# A minibinder against a Microbispora sensor histidine kinase

The target is a sensor histidine kinase from Microbispora, possibly a single domain of it.

Target sequence: MGFTVDAAGNALKADPERARGLLTQIRTQVAEAGAGVRRLVRGLRPPELAQLGLAGAVEHTAATLGAGGVEIEVTAGDVSGLPAAVEVTAYLVAREALTNAVRHGGPRRCAVRLGRTTDGFELSVRDDGSGLAPEAVPGVGLTSMRERVEELDGKLTIDAAPGGGTVVAAWIPL

Starting binder: NILRIIPRVFFFESKAKRAVDTLDEFIEEVDDDDDDDDKLEKAFEKLENYIKEFLKQLIIFIQNL

Structure prediction before any mutation:
Amino acid sequence: MGFTVDAAGNALKADPERARGLLTQIRTQVAEAGAGVRRLVRGLRPPELAQLGLAGAVEHTAATLGAGGVEIEVTAGDVSGLPAAVEVTAYLVAREALTNAVRHGGPRRCAVRLGRTTDGFELSVRDDGSGLAPEAVPGVGLTSMRERVEELDGKLTIDAAPGGGTVVAAWIPL
Amino acid sequence: NILRIIPRVFFFESKAKRAVDTLDEFIEEVDDDDDDDDKLEKAFEKLENYIKEFLKQLIIFIQNL
């Protein structure tokens, strides 16, 4: 590939048709490598995400966790065209945040919101449970998810909700 | 584990997308004979930088599989 780029540069003025052919060959090879990496990630995706897509997988998780009596509302905006890494991270963050919300604090209701924004992707999980104690430490799962979000140049926050409960919010630039 | 490869996949996908988009734009400029040589040379330098970064990320991705 590097030699092909050099050859295309040398041919730009003297043989533009050859330069175009070499550049098209490079474009094809780059696109194929990208597709190969995407196929690798899809083969490693959690089954629910692979079968249902991001919004469906989050809704499935909410239905499963809410079977014990917690009302979980999912609001999904536009989730089309997300990079594979963003899609997987969003699902795992939502699942971990929902699991923590249901298992701790004794909430009656949880709300999940996710979708594209003008400059990124956002996700929030809010519950109406007992909220955060001042010395409370996020579980190992949410700490790990914060690291995954930050590796994508995003931010994950965990705050007390106004009126009680917890808000877990993630934002990832697109 | 998928958690370990997510950052590498994200960087690689980003670089691949940038390289493809830059190649498409530059190929259109080669087809457009109205461009002057200085403009074409600067566009090619930009393209070359994106391809170098793509190759770097591909090598890193393969080495860390």
């Amino acid at each position: 590939m590097g030699f092909t780029v050099d050859a295309a540069g040398n041919a730009l003025k003297a043989d533009p048709e050859r330069a175009r052919g070499l550049l098209t060959q490079i474009r094809t090879q780059v696109a194929e490598a990208g597709a190969g990496v995407r196929r690798l990630v899809r083969g490693l995706r959690p089954p629910e995400l692979a079968q249902l897509g991001l919004a469906g997988a989050v809704e499935h998780t909410a239905a499963t966790l809410g079977a014990g009596g917690v009302e979980i509302e999912v609001t999904a905006g536009d989730v089309s065209g997300l990079p594979a890494a963003v899609e997987v991270t969003a699902y795992l963050v939502a699942r971990e945040a929902l699991t923590n919300a249901v298992r701790h604090g004794g909430p009656r209701r949880c709300a999940v919101r996710l979708g594209r924004t003008t400059d990124g992707f956002e996700l929030s999980v809010r519950d109406d449970g007992s909220g955060l104690a001042p010395e409370a430490v996020p579980g190992v799962g949410l700490t790990s998810m914060r690291e995954r979000v930050e590796e994508l140049d995003g931010k994950l926050t965990i705050d007390a909700a106004p009126g009680g409960g917890t808000v877990v919010a993630a934002w990832i630039p697109l | 584990n998928i958690l370990r490869i997510i950052p590498r996949v994200f960087f690689f996908e980003s670089k691949a997308k940038r390289a493809v988009d830059t190649l498409d734009e530059f190929i259109e400029e080669v087809d457009d004979d109205d461009d002057d040589d200085d403009k074409l040379e600067k566009a090619f330098e930009k393209l070359e930088n994106y391809i170098k970064e793509f190759l770097k990320q591909l090598i890193i991705f393969i080495q860390n599989l």

All structures and binding effects here are computed predictions, and none has been measured.

## Along the binder's first helix

Round 1 combines F26L and V30F and ranks lower than the starting design, our initial reference. Binder F26 lies against target L12 and L23, while binder V30 only grazes that patch. The variant has no reliable pose, so neither substitution can be singled out.

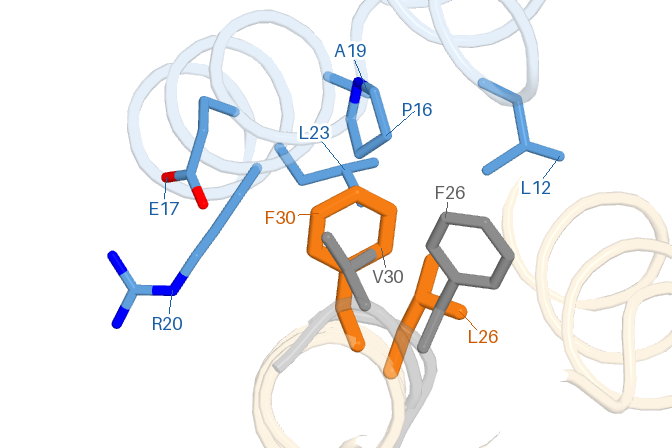
V30F and F26L near target L12, P16, A19 and L23, with old side chains gray, new ones orange and target residues blue. Dashes in these pictures mark polar contacts in a single prediction; a bond that most other predictions lack is treated as absent in the text.

In round 2, I5Y with V30N leaves the ranking about level. Binder I5 brushes target L44, and neither new side chain finds a lasting partner. The binder shifts, trading some hydrophobic contacts for others, and the reference stays.

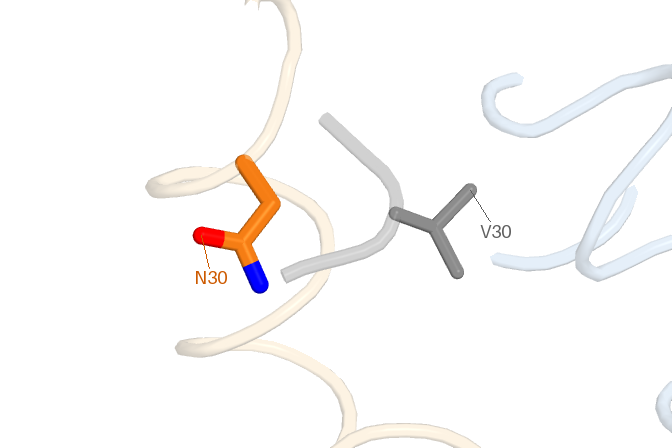
V30N, with the old binder overlaid on the new pose and no target residue near enough to draw.

E13L, in round 3, is computed to be roughly neutral. The binder's glutamate only skims target R38 and P83 to A85, whereas leucine packs against target G34, V37 and R38. The extra packing brings no evident gain and is not kept.

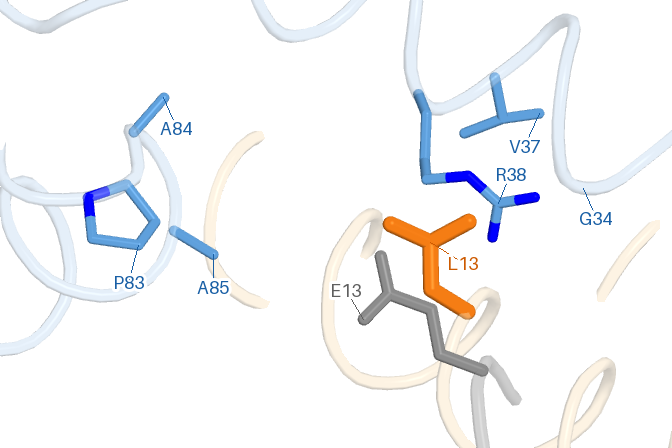
E13L beside target G34, V37, R38 and P83 to A85.

## The binder's aromatic positions

Round 4 pairs F44N with F54M, and predicted binding is weaker. On the binder's second helix, F44 covers target G9 and L12, and F54 meets target M1 and V30. Losing both rings plausibly costs nonpolar burial, though the variant's placement is too uncertain to tell.

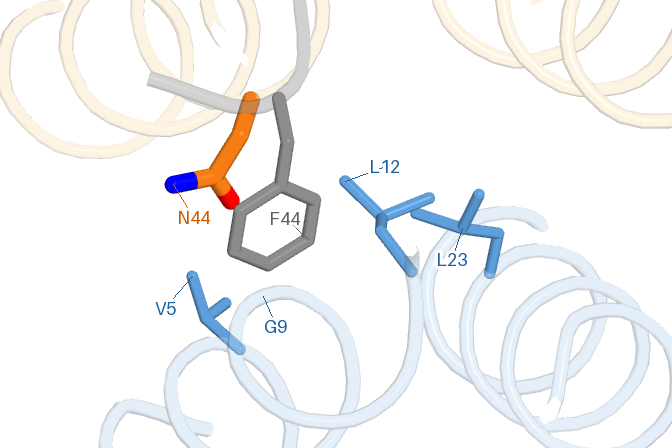
F44N beside target V5, G9, L12 and L23.

The ranking hardly moves with F10M in round 5. Binder F10 rests on target A85, V86 and L152. The methionine variant cannot be placed with confidence and is set aside, but the result suggests this ring is dispensable.

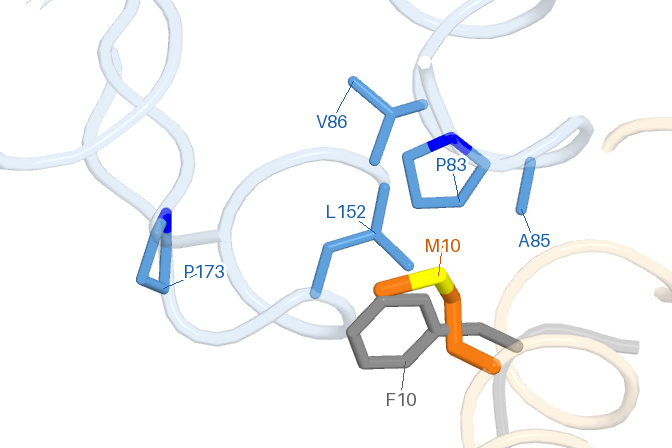
F10M beside target P83, A85, V86 and L152.

With F26K and F61Y, round 6 is less likely to bind, by the model. Both add polarity at greasy sites: binder F26 faces target L12 and L23, and binder F61 faces target V37 and L40. No dependable pose emerges. Both variants lacking F26 rank lower, although each carries another substitution.

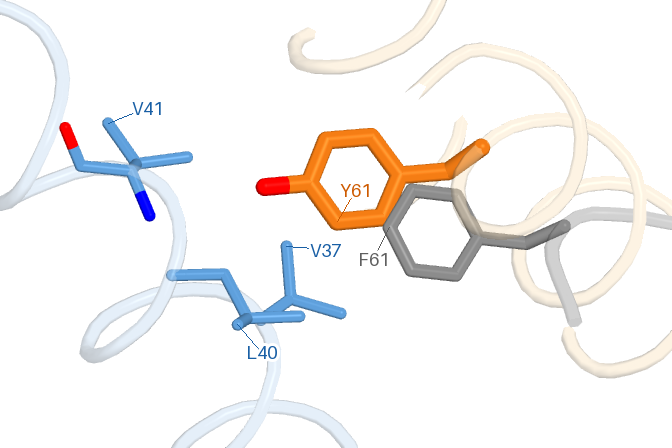
F61Y beside target V37, L40 and V41.

Round 7 brings F10D and V30Y, ranks higher and becomes the reference. Binder D10 gives up the phenylalanine's packing and just reaches target A85. Binder Y30, unlike the short valine, packs against target L12, P16 and A19 and hydrogen-bonds to the L12 backbone. Elsewhere, binder E13 settles against target R38. A ring tipped with a hydroxyl seems well suited to position 30, but the two substitutions share the credit.

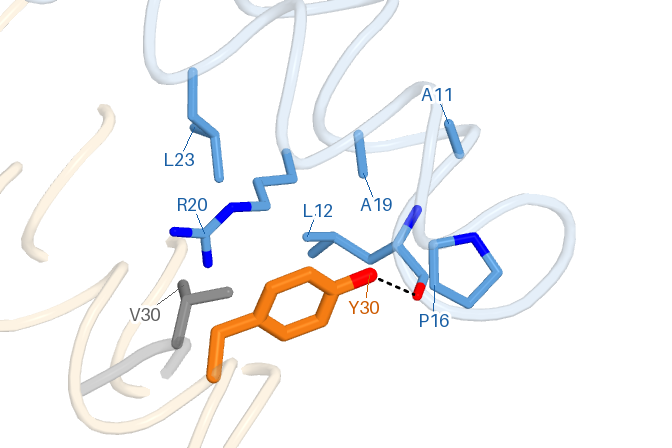
V30Y among target A11, L12, P16, A19, R20 and L23.

## Aliphatic contacts with the target's helices

V9L with L55F is computed to be favorable in round 8, and both are carried forward. Binder L9 keeps the valine's contact with target V41 but loses V37. Binder F55 holds on to target M1 and extends to target V30, while binder F12 gains target G34. The larger side chains may fill the interface better, though their separate effects are unknown.

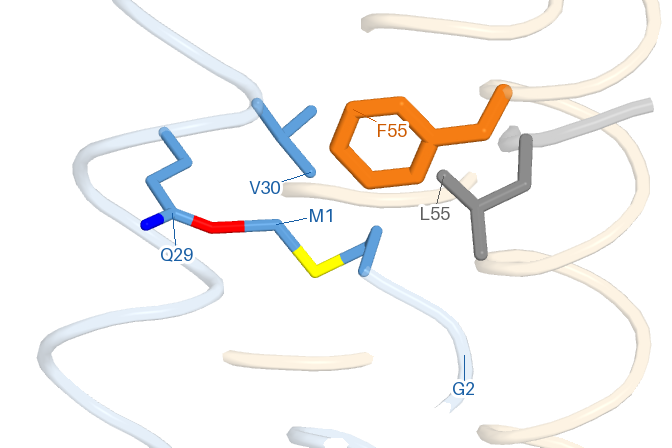
L55F beside target M1, G2, Q29 and V30.

Predicted binding is far weaker in round 9, which makes I2K, L3M and F55A. In the reference, binder I2 touches target L44, binder L3 lies on target L92, M145 and R148, and binder F55 covers target M1 and V30. Added charge or lost bulk could each disturb this packing, and there is no trustworthy pose to decide between them.

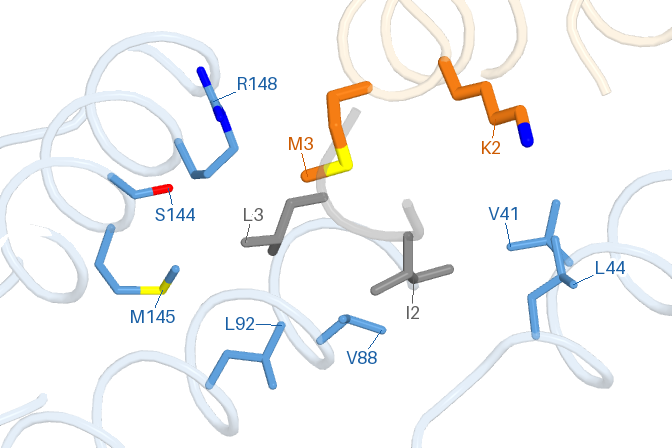
L3M and I2K overlaid on the earlier pose, near target L44, V88, L92, M145 and R148.

Round 10, L3N with F44Y, ranks far lower. Asparagine puts a polar amide where binder L3 meets target L92, M145 and R148. Tyrosine adds a hydroxyl to the ring lying over target V5, A8, G9 and L12. The variant's position is uncertain, and this round alone cannot apportion the loss.

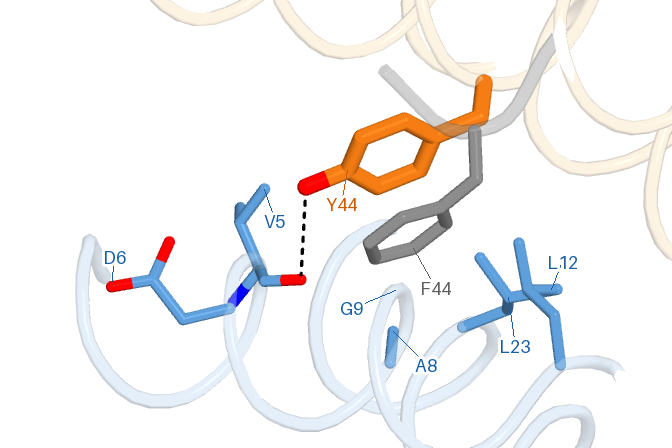
F44Y beside target V5, A8, G9 and L12.

For round 11, I6L and V20I give a design more likely to bind, by the model, and it takes over as the reference. Binder L6 adds target A84 to the isoleucine's contacts with A85 and V88. Binder I20, slightly longer than valine, spreads from target V30 onto R27 and A31. Both stay hydrophobic while covering more surface, which may explain their joint gain.

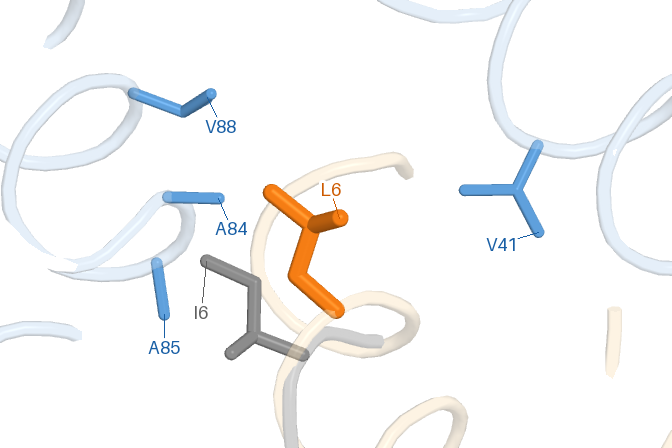
I6L near target V41, A84, A85 and V88, with the old binder overlaid on the new pose.

## Opposite target G34 to R38

Round 12 returns to E13L, and it is computed to be strongly unfavorable. In this reference, binder E13 forms a salt bridge with target R38, which leucine cannot make, and the variant has no reliable pose. The same substitution was neutral when the glutamate was hardly engaged, so its cost appears to depend on the surrounding design.

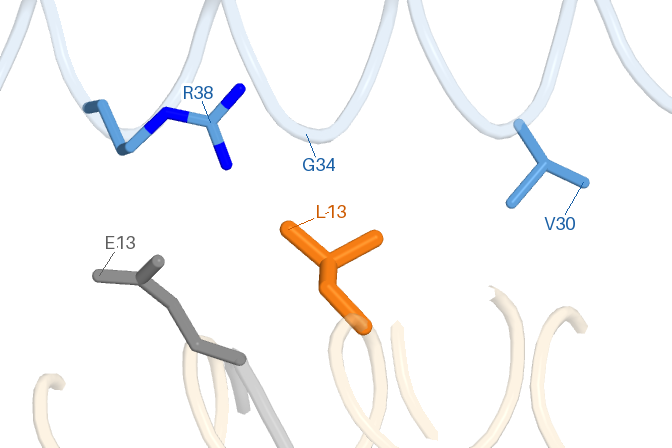
E13L overlaid on the earlier pose, near target V30, G34 and R38.

F12Y, in round 13, ranks much lower. Binder F12 sits on target G34 and V37, but tyrosine makes no persistent contact. The binder moves, its L3 leaving target L92 and R148 and its L6 leaving target V88, and a new salt bridge between binder D10 and target R38 does not compensate. Perhaps this nonpolar spot has no room or partner for a hydroxyl.

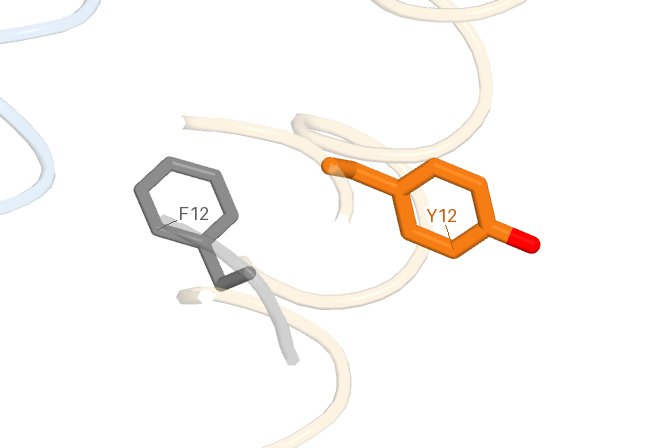
F12Y, with the old binder overlaid on the new pose and no target residue within drawing range.

## The two ends of the interface

Predicted binding is essentially unchanged by L3I and F44Y in round 14, so the reference stands. Binder I3 preserves the leucine's contacts with target L92, M145 and R148. Binder Y44 still covers target A8, G9 and L12 and adds hydrogen bonds to the backbone of target V5 and G9. Since tyrosine is tolerated here, L3N is the likelier cause of the loss in round 10.

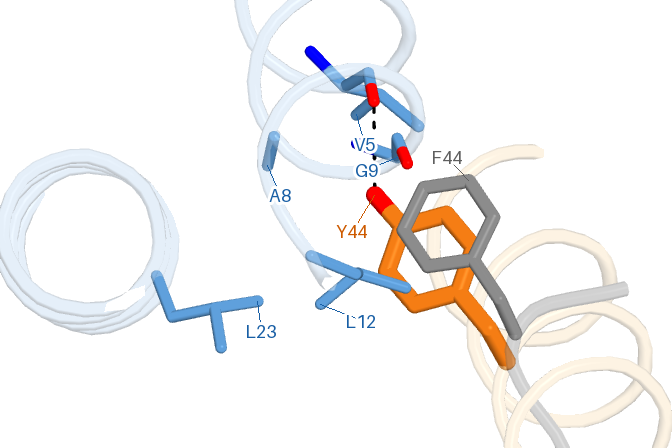
F44Y against target V5, A8, G9 and L12.

Round 15 makes P7K, T22M and D35S, and the design ranks higher, becoming the reference. Binder P7 only skirts target A85 and L152, whereas K7 packs on L152 and hydrogen-bonds to the backbone of target E151. Removing proline may also steady the helix. Binder positions 22 and 35 have no lasting target contact before or after, but could contribute indirectly. Binder L6 gains target V41 and L44, and binder L9 regains V37. The salt bridge between binder E13 and target R38 disappears, so it is evidently not essential.

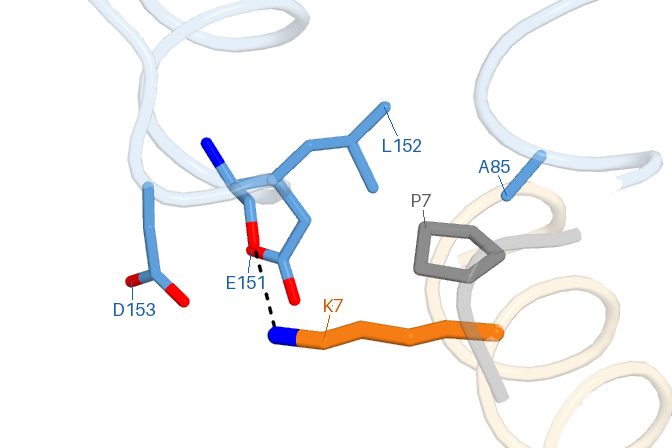
P7K beside target A85, E151, L152 and D153.

A16N with F44Y makes round 16 much less likely to bind, by the model. Binder A16 lightly touches target V30 and G34, while asparagine hydrogen-bonds to the V30 backbone. Binder Y44 bonds to the backbone of target V5. Meanwhile, binder L6 and L9 lose the contacts they have just gained, possibly because the larger residue at 16 nudges the helix.

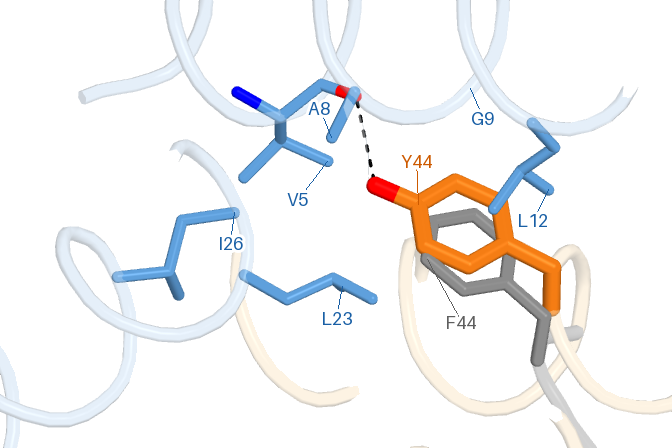
F44Y near target V5, A8, G9, L12 and I26.

Round 17 tests F44Y alone, and it ranks about level with the reference, which is retained. The binder's ring keeps target A8, G9 and L12 and gains packing and a backbone hydrogen bond at target V5. That bond may merely repay the cost of taking the hydroxyl out of water. The result points to A16N as the liability in round 16.

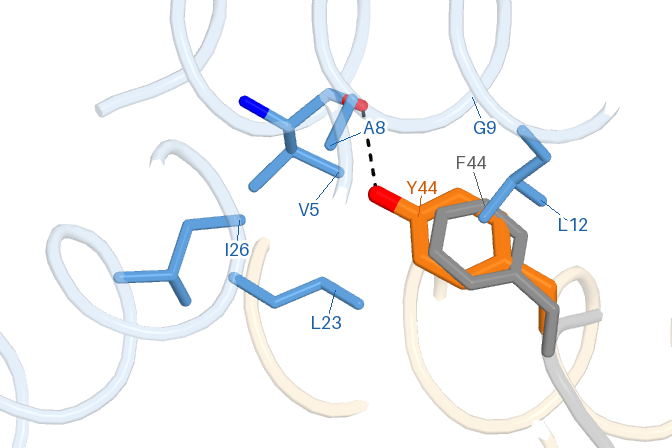
F44Y on its own, facing target V5, A8, G9 and L12.

N1H and D31W, in round 18, make predicted binding much weaker. Binder N1 grazes target E151, and histidine finds no steady partner. Binder W31 exchanges the aspartate's salt bridge with target R20 for packing on target P16 and R20, while binder Y30 loses target P16, A19 and R20. Tryptophan may be crowding out its neighbor, though its effect is not isolated.

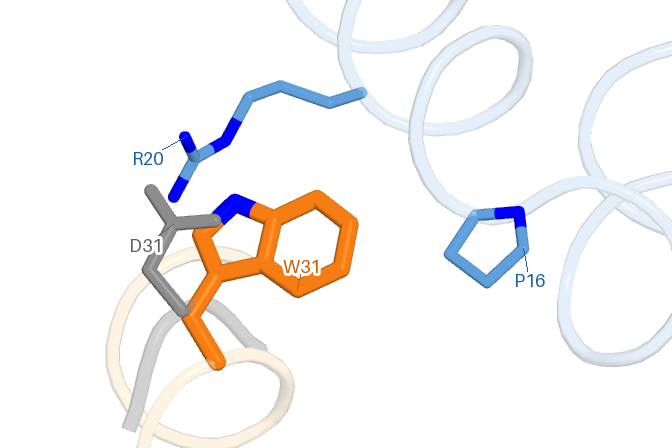
D31W beside target P16 and R20.

Round 19 makes L3I by itself, which is computed to be favorable and is kept. Binder L3 packs only on target R148 in this reference, whereas isoleucine nestles among target V88, T89, R148, E151 and L152. Its branched shape seems to fit the present pose. In round 14, on an earlier reference and alongside F44Y, it brought no new contacts or gain.

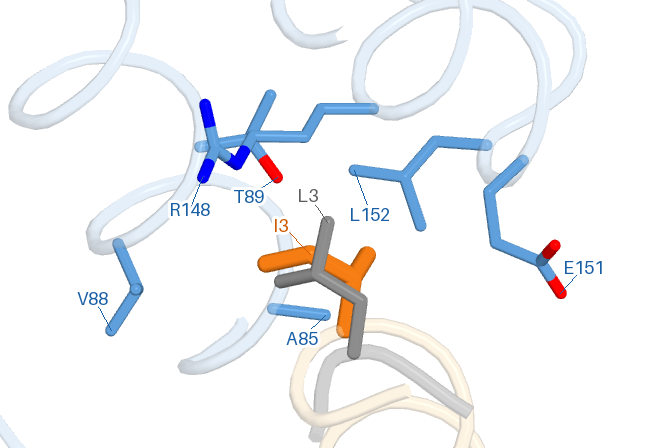
L3I among target A85, V88, T89, R148, E151 and L152.

## The interface as a whole

The round 19 design is the best overall, ranking far above the start with a confidently predicted interface. It carries L3I, I6L, P7K, V9L, F10D, V20I, T22M, V30Y, D35S and L55F.

Final binder: NIIRILKRLDFFESKAKRAIDMLDEFIEEYDDDDSDDDKLEKAFEKLENYIKEFFKQLIIFIQNL

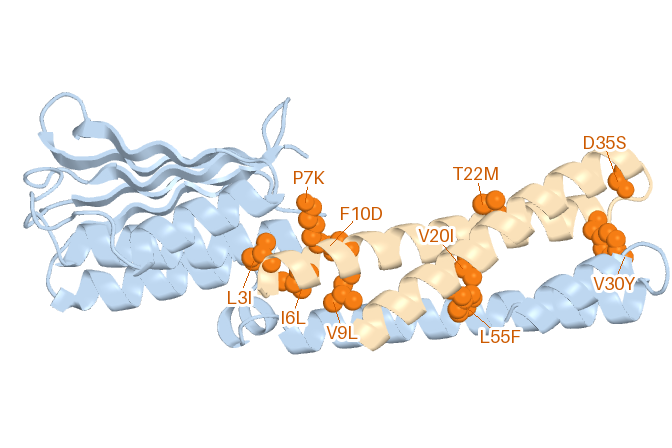
The final complex, with the target pale blue, the binder pale orange and side chains that differ from the start as orange spheres.

The predictions favor a hydrophobic stripe along the binder's first helix. It runs from isoleucine at 3, between target V88 and L152, through leucines at 6 and 9 against target V41, to isoleucine at 20 on target R27, V30 and A31. Phenylalanines suit binder position 12 over target V37, positions 26 and 44 around target L12, and position 55 over target M1 and V30. Tyrosine at 44 is merely tolerated.

Polar groups are favored at the edges. Binder Y30, K7 and D10 reach the target backbone at L12, E151 and A84 to A85, respectively, while binder D24 and D31 pair with target R27 and R20, and binder E13 lies against target R38. Many of these preferences rest on combined substitutions.

The predictions argue against tyrosine at binder position 12 and against leucine at 13 once the glutamate engages target R38. Less directly, they disfavor asparagine at 3 or 16, tryptophan at 31, and removing the rings at 26, 44 or 55. An added hydrogen bond is not enough in itself, particularly when existing packing is lost.